User: The target is a Streptomyces 4Fe-4S Wbl-type domain-containing protein: MSRRDWRDQALCAQIDPDLFAPDVCNSATVREPKATCARCPVETTCLEDALTKELGLPPQMRSAIRGGKTPRERAAIDKTRHRPNAA

The starting nanobody, numbered sequentially, is: DVQLVESGGGLVQAGGSLRLSCAASGFTLYNQNTYWGRQAPGKGREWVSGISKGSDKTYYASSVKGRFTISRDNAKNTLYLQMNNLKPEDTALYYCATFIQSGHHPYSEYLYWGQGTQVTVSS

Here is the predicted structure of the unmutated complex.
Amino acid sequence: MSRRDWRDQALCAQIDPDLFAPDVCNSATVREPKATCARCPVETTCLEDALTKELGLPPQMRSAIRGGKTPRERAAIDKTRHRPNAA
Amino acid sequence: DVQLVESGGGLVQAGGSLRLSCAASGFTLYNQNTYWGRQAPGKGREWVSGISKGSDKTYYASSVKGRFTISRDNAKNTLYLQMNNLKPEDTALYYCATFIQSGHHPYSEYLYWGQGTQVTVSS
């Protein structure tokens, strides 16, 4: 893995990092970081990296907007993926 | 250099107690969410407990709630896990962990953990 790291392609590296770690996640504070992540070539990779490392943690023990998702949204994805017979 | 060094593990009979310690250096524990995790032989890692940055809010996995207590000594920069009423299924390598950003961007967040301390609970 010395040649490439998926993080080298992340668009958020070209933008103000404070935008992706707002003190409060609401419709106003999440709009621009989510829009940036939606254009990012590694959006899915970033999201899956966060989900893998955070699996089992509650929302209040997670931070930042990763792969276009807030801590609460990532925790909700985990519950959906890890329920027996979940729809 | 971020470094986490766990201690306090050992062999204990079911129903017993142990207190784990995690000495941290290269960062201030109060400024990061910090966690205890464990890995049983042949199984994946699971989070056991956590304590929030900037406050004393805590989290416990359902399998340990009521038996384990996480705490932090900011003066010693040390994280603790008090484990009571231990069960054979608690047998695992226990490690403390934190997420540290190498830069200021969310994508640069890395998971750090120590080498761990072995806890073995005999029936």
């Amino acid at each position: 893995m010395s040649r490439r790291d998926w993080r080298d392609q992340a668009l958020c590296a070209q933008i103000d990092p404070d935008l992706f770690a707002p003190d409060v996640c609401n419709s106003a504070t999440v709009r621009e970081p989510k829009a940036t992540c939606a254009r990012c070539p590694v959006e899915t990779t970033c999201l899956e990296d966060a989900l893998t490392k955070e699996l089992g943690l509650p929302p209040q023990m997670r931070s930042a907007i990763r792969g276009g998702k807030t801590p609460r949204e990532r925790a909700a994805i985990d519950k959906t993926r890890h329920r027996p017979n979940a729809a | 250099d971020v470094q986490l060094v766990e201690s306090g593990g050992g062999l204990v009979q079911a129903g017993g107690s142990l207190r784990l310690s995690c000495a941290a250096s290269g960062f201030t524990l109060y400024n990061q969410n910090t966690y205890w995790g464990r890995q049983a032989p042949g199984k994946g890692r699971e989070w056991v407990s956590g304590i929030s940055k900037g406050s004393d809010k805590t989290y416990y996995a359902s399998s340990v709630k009521g038996r384990f207590t996480i705490s932090r000594d900011n003066a010693k920069n040390t994280l603790y896990l008090q484990m009571n009423n231990l069960k054979p299924e608690d047998t695992a390598l226990y490690y403390c962990a934190t997420f540290i950003q190498s830069g200021h961007h969310p994508y640069s967040e890395y998971l750090y953990w120590g080498q761990g301390t072995q806890v073995t609970v005999s029936s």

Model: All structures and binding effects here are predictions from modelled interfaces, not measurements.

User: The binder's Thr34 in CDR1 and Ser52 in CDR2 only graze target Met61. Could T34V/S52K boost predicted binding?

Model: Yes, it likely does, and this variant becomes the reference. Lys52 hydrogen-bonds to the backbone of target Gln60, and binder Asn33 to target Ser63, although binder Tyr35, Trp47 and Tyr59 lose hydrogen bonds. Neither substitution can take sole credit.

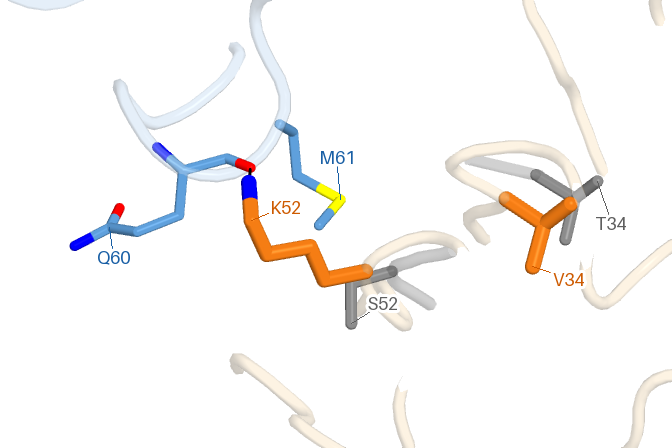
T34V/S52K beside target Gln60 and Met61, with old side chains gray, new ones orange and target residues blue. These views use one predicted model apiece and draw its polar contacts as dashes; the text counts only contacts that most of the models share.

User: Tyr59 in CDR2 rests against target Gln60. Can Y59T out-bind the reference?

Model: No, it is predicted to fall short. Thr59 still meets Gln60, but binder Lys52 loses its hydrogen bond there, so the ring may support the local fit.

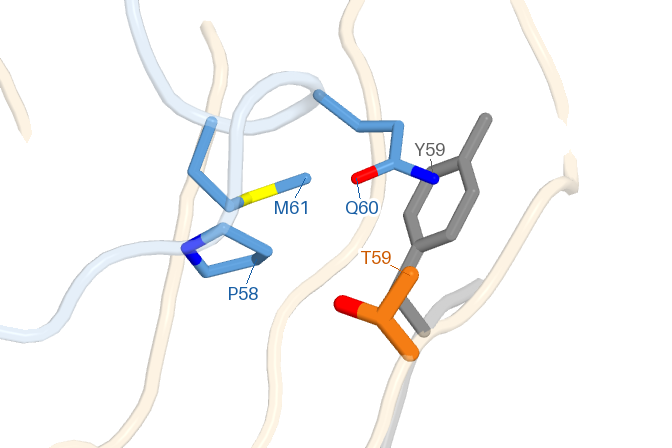
Y59T near target Pro58, Gln60 and Met61.

User: Tyr35 in CDR1 touches target Leu57. Tell me plainly whether Y35W helps or harms binding.

Model: It helps in the model and joins the reference. Trp35 covers both target Leu57 and Met61, and that broader hydrophobic contact plausibly outweighs losing binder Lys52's hydrogen bond.

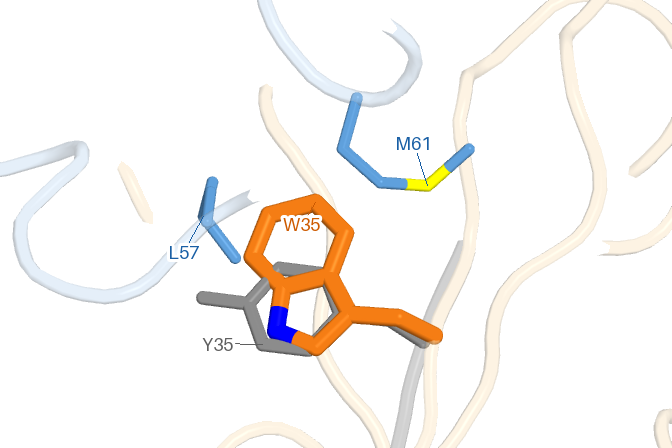
Y35W beside target Leu57 and Met61.

User: Pro106 in CDR3 sits against target Phe20 and Ala64. Does P106I push affinity up or down?

Model: Down, by prediction. Ile106 adds target Pro17 and Ala21, but neighboring binder His105 loses its hydrogen bonds to the target backbone, suggesting a disturbed loop.

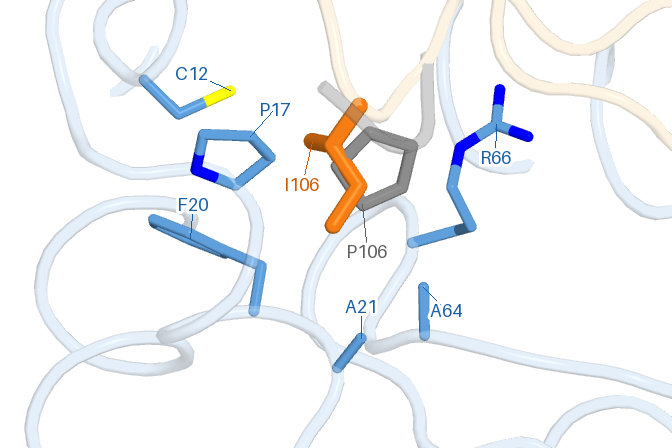
P106I among target Pro17, Phe20, Ala21 and Ala64.

User: In CDR3, Phe99 contacts target Lys53, Glu54 and Leu57, while Tyr107 nestles among target Trp6, Arg7, Ala10, Cys12 and Ala13. Could F99S/Y107F boost binding?

Model: No, predicted binding falls. Phe107 keeps those contacts while Ser99 makes no lasting ones, so the small serine is the likelier cause, though it is not isolated.

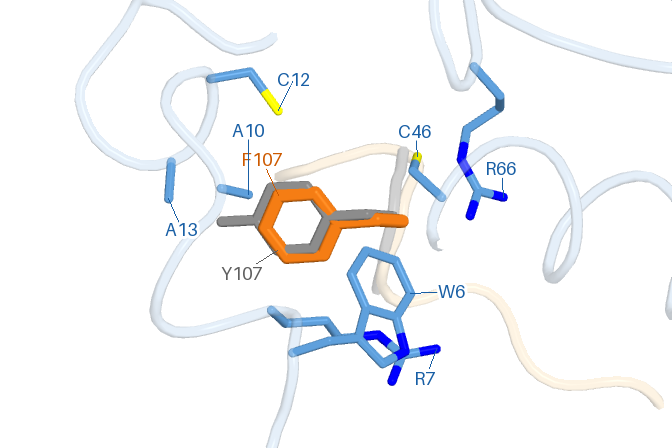
Y107F among target Trp6, Arg7 and Cys12.

User: Asn33 in CDR1 hydrogen-bonds to target Ser63 and the Met61 backbone, and His104 in CDR3 touches target Pro17. Can N33M/H104Y out-bind the reference?

Model: No, it falls short in the model. Tyr104 keeps Pro17 and Met33 leans on Met61, but both hydrogen bonds disappear, which may explain the loss.

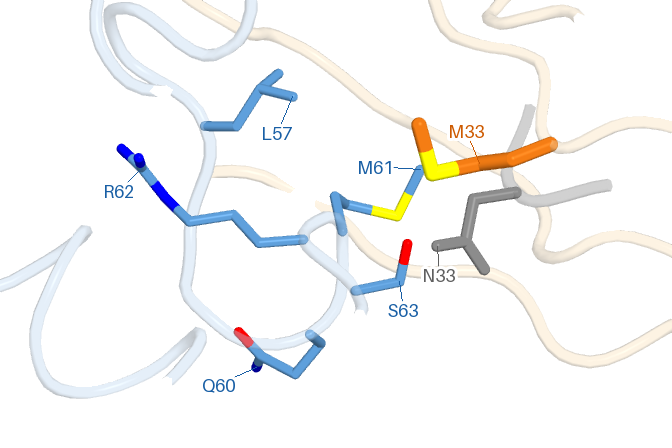
N33M near target Met61 and Ser63.

User: Binder Tyr107 lies against target Trp6, Ala13 and their neighbors. Does Y107H help or harm?

Model: It harms predicted binding. His107 retains a backbone hydrogen bond to target Arg7 but misses Ala13. The smaller, more polar ring probably fills this site less well.

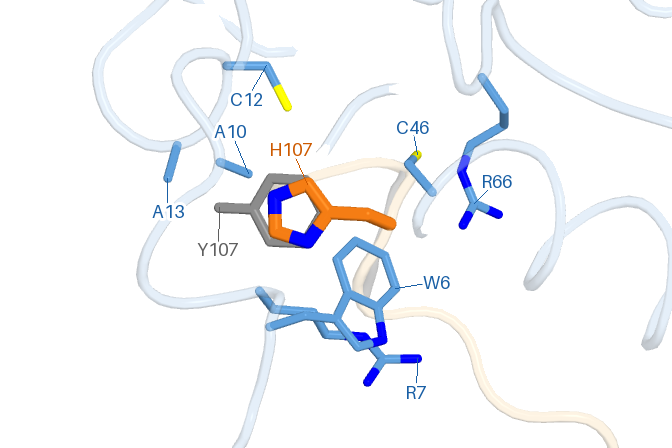
Y107H among target Trp6, Arg7 and Ala13.

User: Ile51 in CDR2 brushes target Met61, and binder Phe99 meets target Lys53, Glu54 and Leu57. Which way does I51V/F99W move affinity?

Model: Far down, the model suggests. Val51 still brushes Met61, Trp99 loses target Lys53, and binder Asn33 loses its bond to target Ser63. Tryptophan may be too bulky here, though valine could contribute.

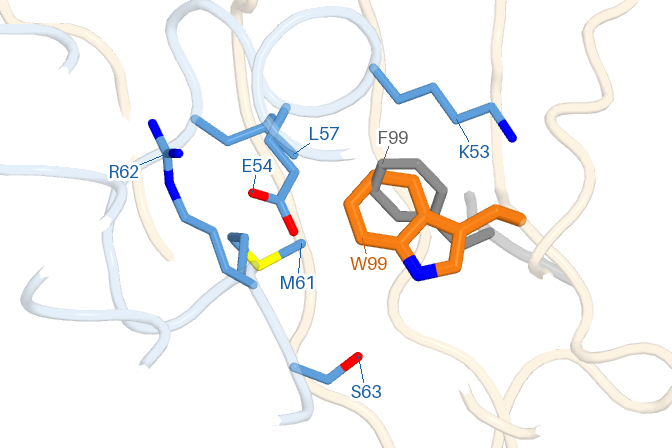
F99W near target Lys53, Glu54 and Leu57.

User: The binder's own Lys53, in CDR2, skims target Ser63, a hydrogen-bond partner of binder Asn33. Could N33W/K53Q boost binding?

Model: No, predicted binding drops sharply. The model cannot place this variant reliably, leaving no contacts to interpret.

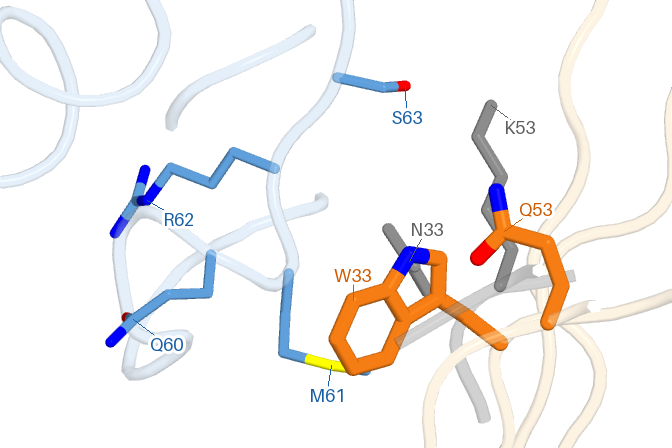
N33W/K53Q near target Met61 and Ser63.

User: Binder Tyr59 now touches target Gln60 and Met61, and binder Pro106 touches target Phe20 and Ala64. Can Y59H/P106Y out-bind the reference?

Model: No, it roughly ties in prediction, so the reference stays. His59 loses Met61, while Tyr106 trades Phe20 for target Ala21 and Ser63 and hydrogen-bonds through its backbone to target Arg66. Gains and losses may cancel.

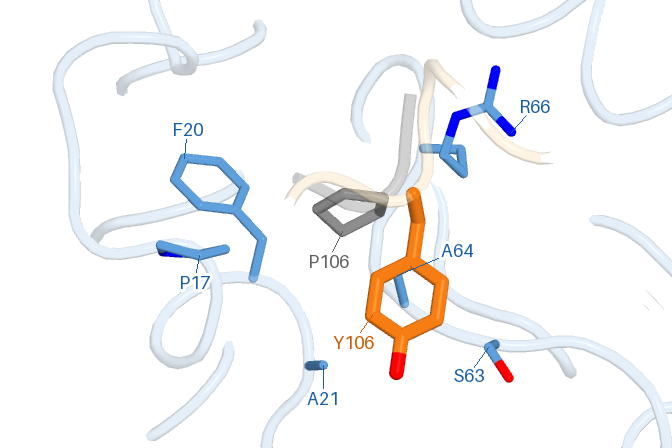
P106Y among target Ala21, Ser63, Ala64 and Arg66.

User: Binder Asn33 bonds to target Met61 and Ser63. Tell me plainly whether N33Y helps or harms.

Model: It harms modelled binding. Tyr33 touches both residues but hydrogen-bonds to neither, so packing seems a poor replacement for the amide's polar contacts.

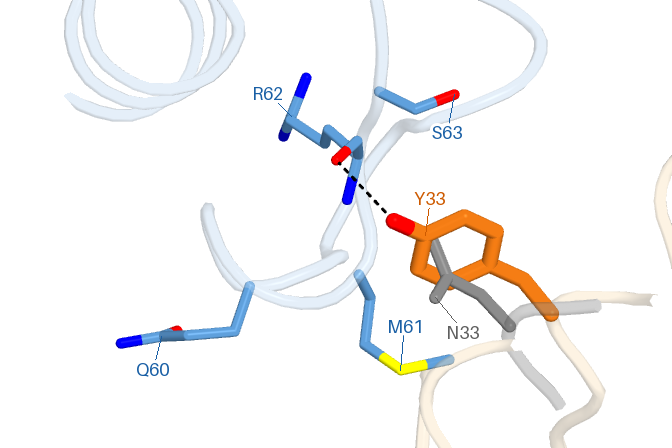
N33Y beside target Met61 and Ser63.

User: His105 in CDR3 hydrogen-bonds to the backbones of target Cys12 and Ile15. Does N33I/H105W, which also replaces that asparagine, push affinity up or down?

Model: Steeply down, by prediction. Ile33 merely touches target Met61, Trp105 lies against target Trp6, Arg7, Cys12 and Cys46, and the binder shifts. Losing hydrogen bonds at both positions is a likely cause.

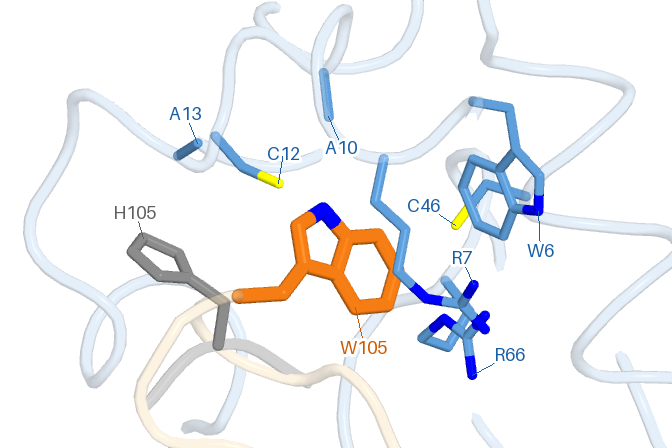
H105W among target Trp6, Arg7, Cys12 and Cys46.

User: Could N33W alone, replacing the binder's link to target Met61 and Ser63, boost binding?

Model: No, predicted binding is far weaker, with no dependable bound arrangement. This substitution is damaging even without K53Q, perhaps because the bulky ring cannot fit where the amide does.

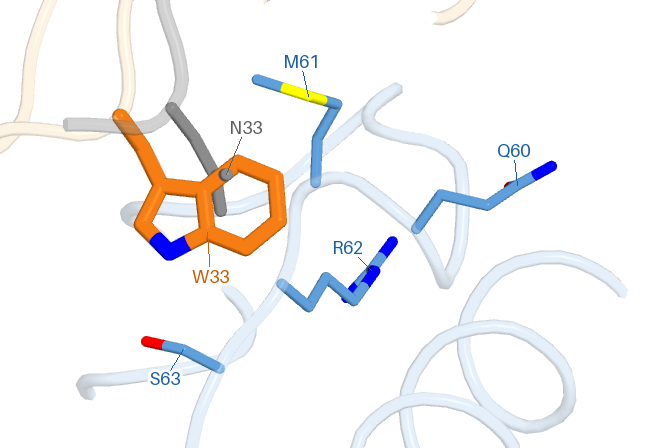
N33W near target Met61, Arg62 and Ser63.

User: In CDR3, Phe99 spans target Lys53, Glu54 and Leu57, and Ser108 hardly reaches target Arg7. Can F99L/S108Y out-bind the reference?

Model: No, the computed result is about level, and neither substitution is kept. Leu99 touches only Lys53, Tyr108 settles on Arg7, and binder Glu109 gains a salt bridge to target Arg66, possibly offsetting lost packing.

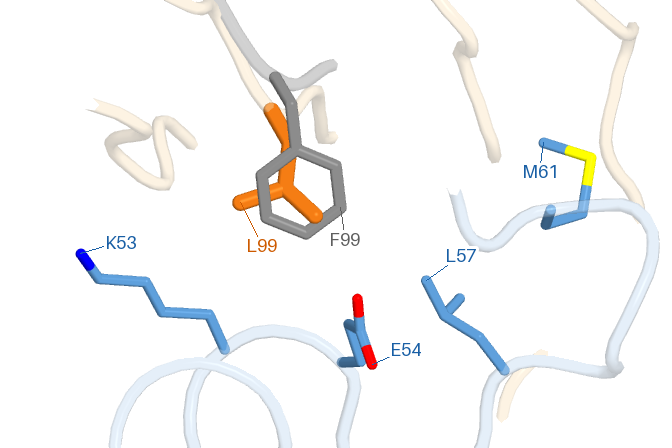
F99L near target Lys53, Glu54 and Leu57.

User: Binder Tyr59 contacts target Gln60 and Met61, and the backbone of Glu109 in CDR3 hydrogen-bonds to target Lys53. Does Y59M/E109F help or harm?

Model: It is predicted to harm. Those contacts survive and Phe109 adds target Ser63, but hydrogen bonds from binder Asn33 to Ser63 and binder His105 to target Ile15 vanish. These indirect losses may matter.

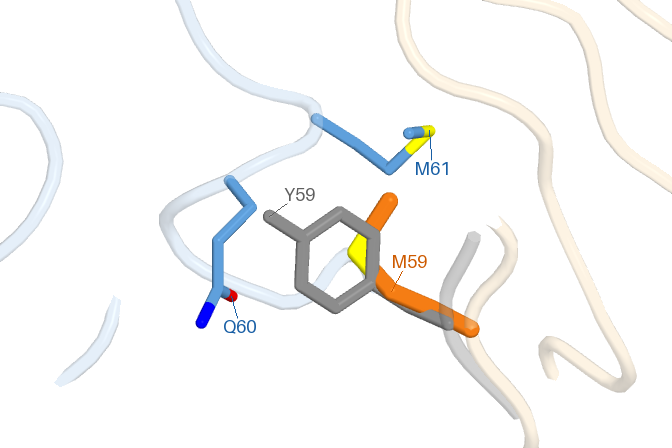
Y59M beside target Gln60 and Met61.

User: Binder Phe99 rests on target Lys53, Glu54 and Leu57, and binder His104 on target Pro17. Does F99L/H104I push affinity up or down?

Model: Up, in the model, making this the reference. Leu99 keeps Lys53, Ile104 keeps Pro17, and binder Glu109 pairs with target Arg66, though binder Asn33 loses its bond to target Ser63. Since F99L only ties alongside S108Y, hydrophobic isoleucine against proline may supply the gain, but no variant isolates it.

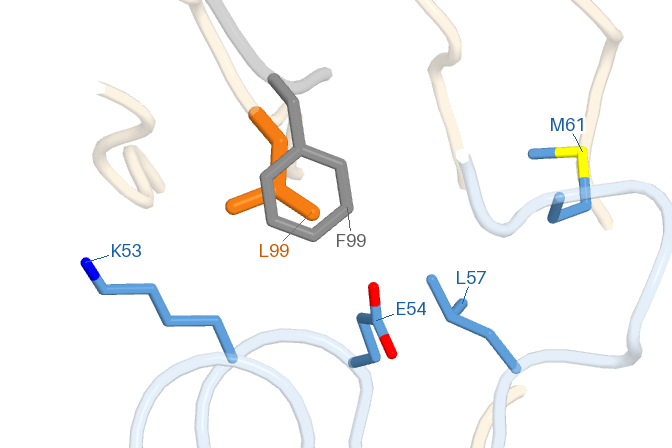
F99L beside target Lys53, Glu54 and Leu57.

User: Gly50 in CDR2 scarcely meets target Met61, while binder Tyr107 occupies the patch around target Trp6 and Arg7. Could G50R/Y107R boost binding?

Model: No, expected binding falls greatly, and no trustworthy placement emerges. Crowding at binder position 50 or repulsion from Arg7 is conceivable, but there are no contacts to confirm either.

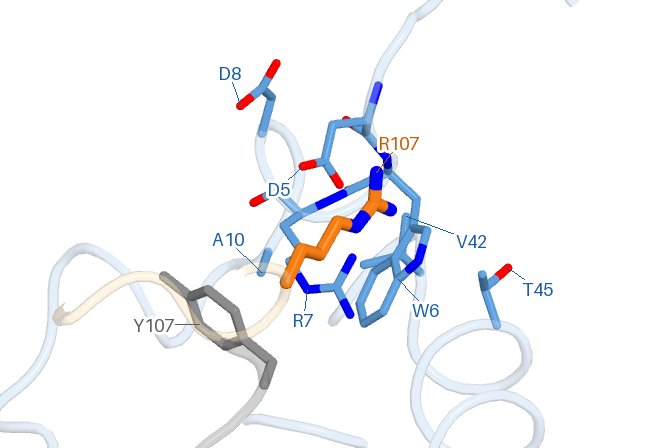
Y107R laid onto the earlier design's pose, near target Asp5, Trp6 and Arg7.

User: Binder Tyr107 also reaches target Ala10, Cys12 and Ala13, while binder Ser108 grazes target Arg7. Can Y107W/S108G out-bind the reference?

Model: No, it is predicted to fall short. Trp107 loses Cys12 and Ala13, Gly108 has no stable contact, and binder Pro106 leaves target Phe20 and Ala64. A larger ring beside flexible glycine may unseat the loop.

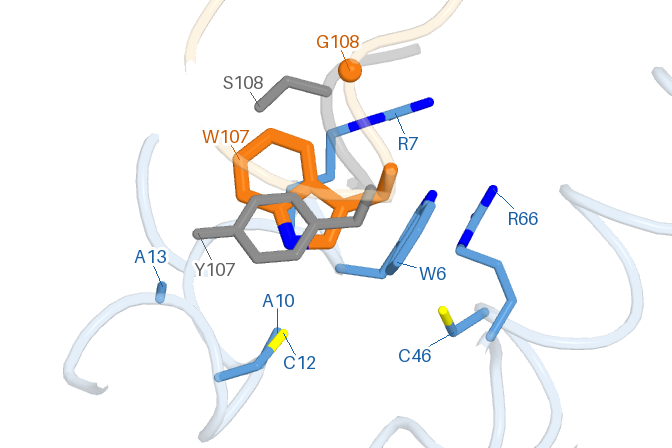
Y107W/S108G near target Trp6, Arg7, Cys12 and Ala13.

User: Binder Leu99 touches target Lys53, and binder Ile104 touches target Pro17. Tell me plainly whether L99K/I104V helps or harms.

Model: It harms predicted binding, even though Lys99 forms a salt bridge with target Glu54 and Val104 keeps Pro17. The charge pair may not repay the lost hydrophobic surface.

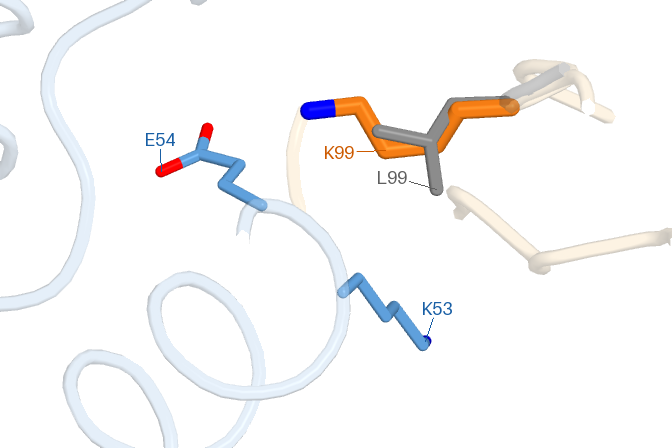
L99K beside target Lys53 and Glu54.

User: Which design ranks best overall?

Model: The variant carrying T34V/Y35W/S52K/F99L/H104I: DVQLVESGGGLVQAGGSLRLSCAASGFTLYNQNVWWGRQAPGKGREWVSGIKKGSDKTYYASSVKGRFTISRDNAKNTLYLQMNNLKPEDTALYYCATLIQSGIHPYSEYLYWGQGTQVTVSS

It is predicted to bind far better than the start, with moderate confidence in its interface.

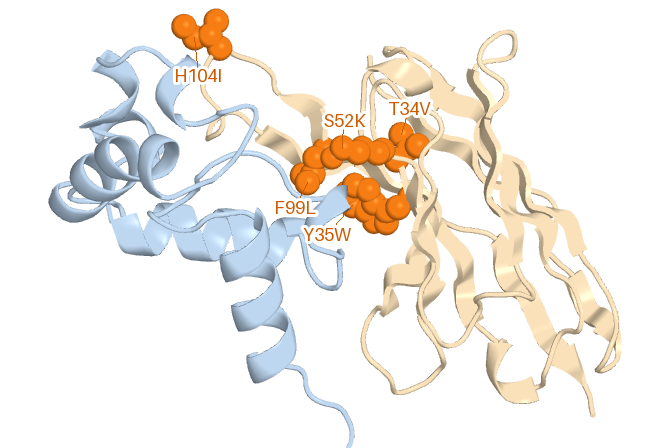
The final complex, with the target pale blue, the binder pale orange and side chains that differ from the start as orange spheres.

User: What does this target want from a binder?

Model: The predictions favor hydrophobic packing anchored by hydrogen bonds to the target's backbone. Around target Leu57 to Met61, that means the binder's broad Trp35 ring and small, polar Asn33, supported by Trp47, Lys52 and Tyr59.

In CDR3, they favor His105 bonding to target Cys12, a tyrosine-sized ring at 107 against target Trp6 and Arg7, and Pro106 on target Phe20. Paired substitutions also point to leucine or phenylalanine at binder position 99, isoleucine at 104, and Glu109 facing target Arg66.

They argue against hydrophobic or aromatic replacements for binder Asn33, threonine at 59, isoleucine at 106 and histidine at 107. Less certainly, they disfavor tryptophan at 99, 105 or 107, serine or lysine at 99, and arginine at 50 or 107.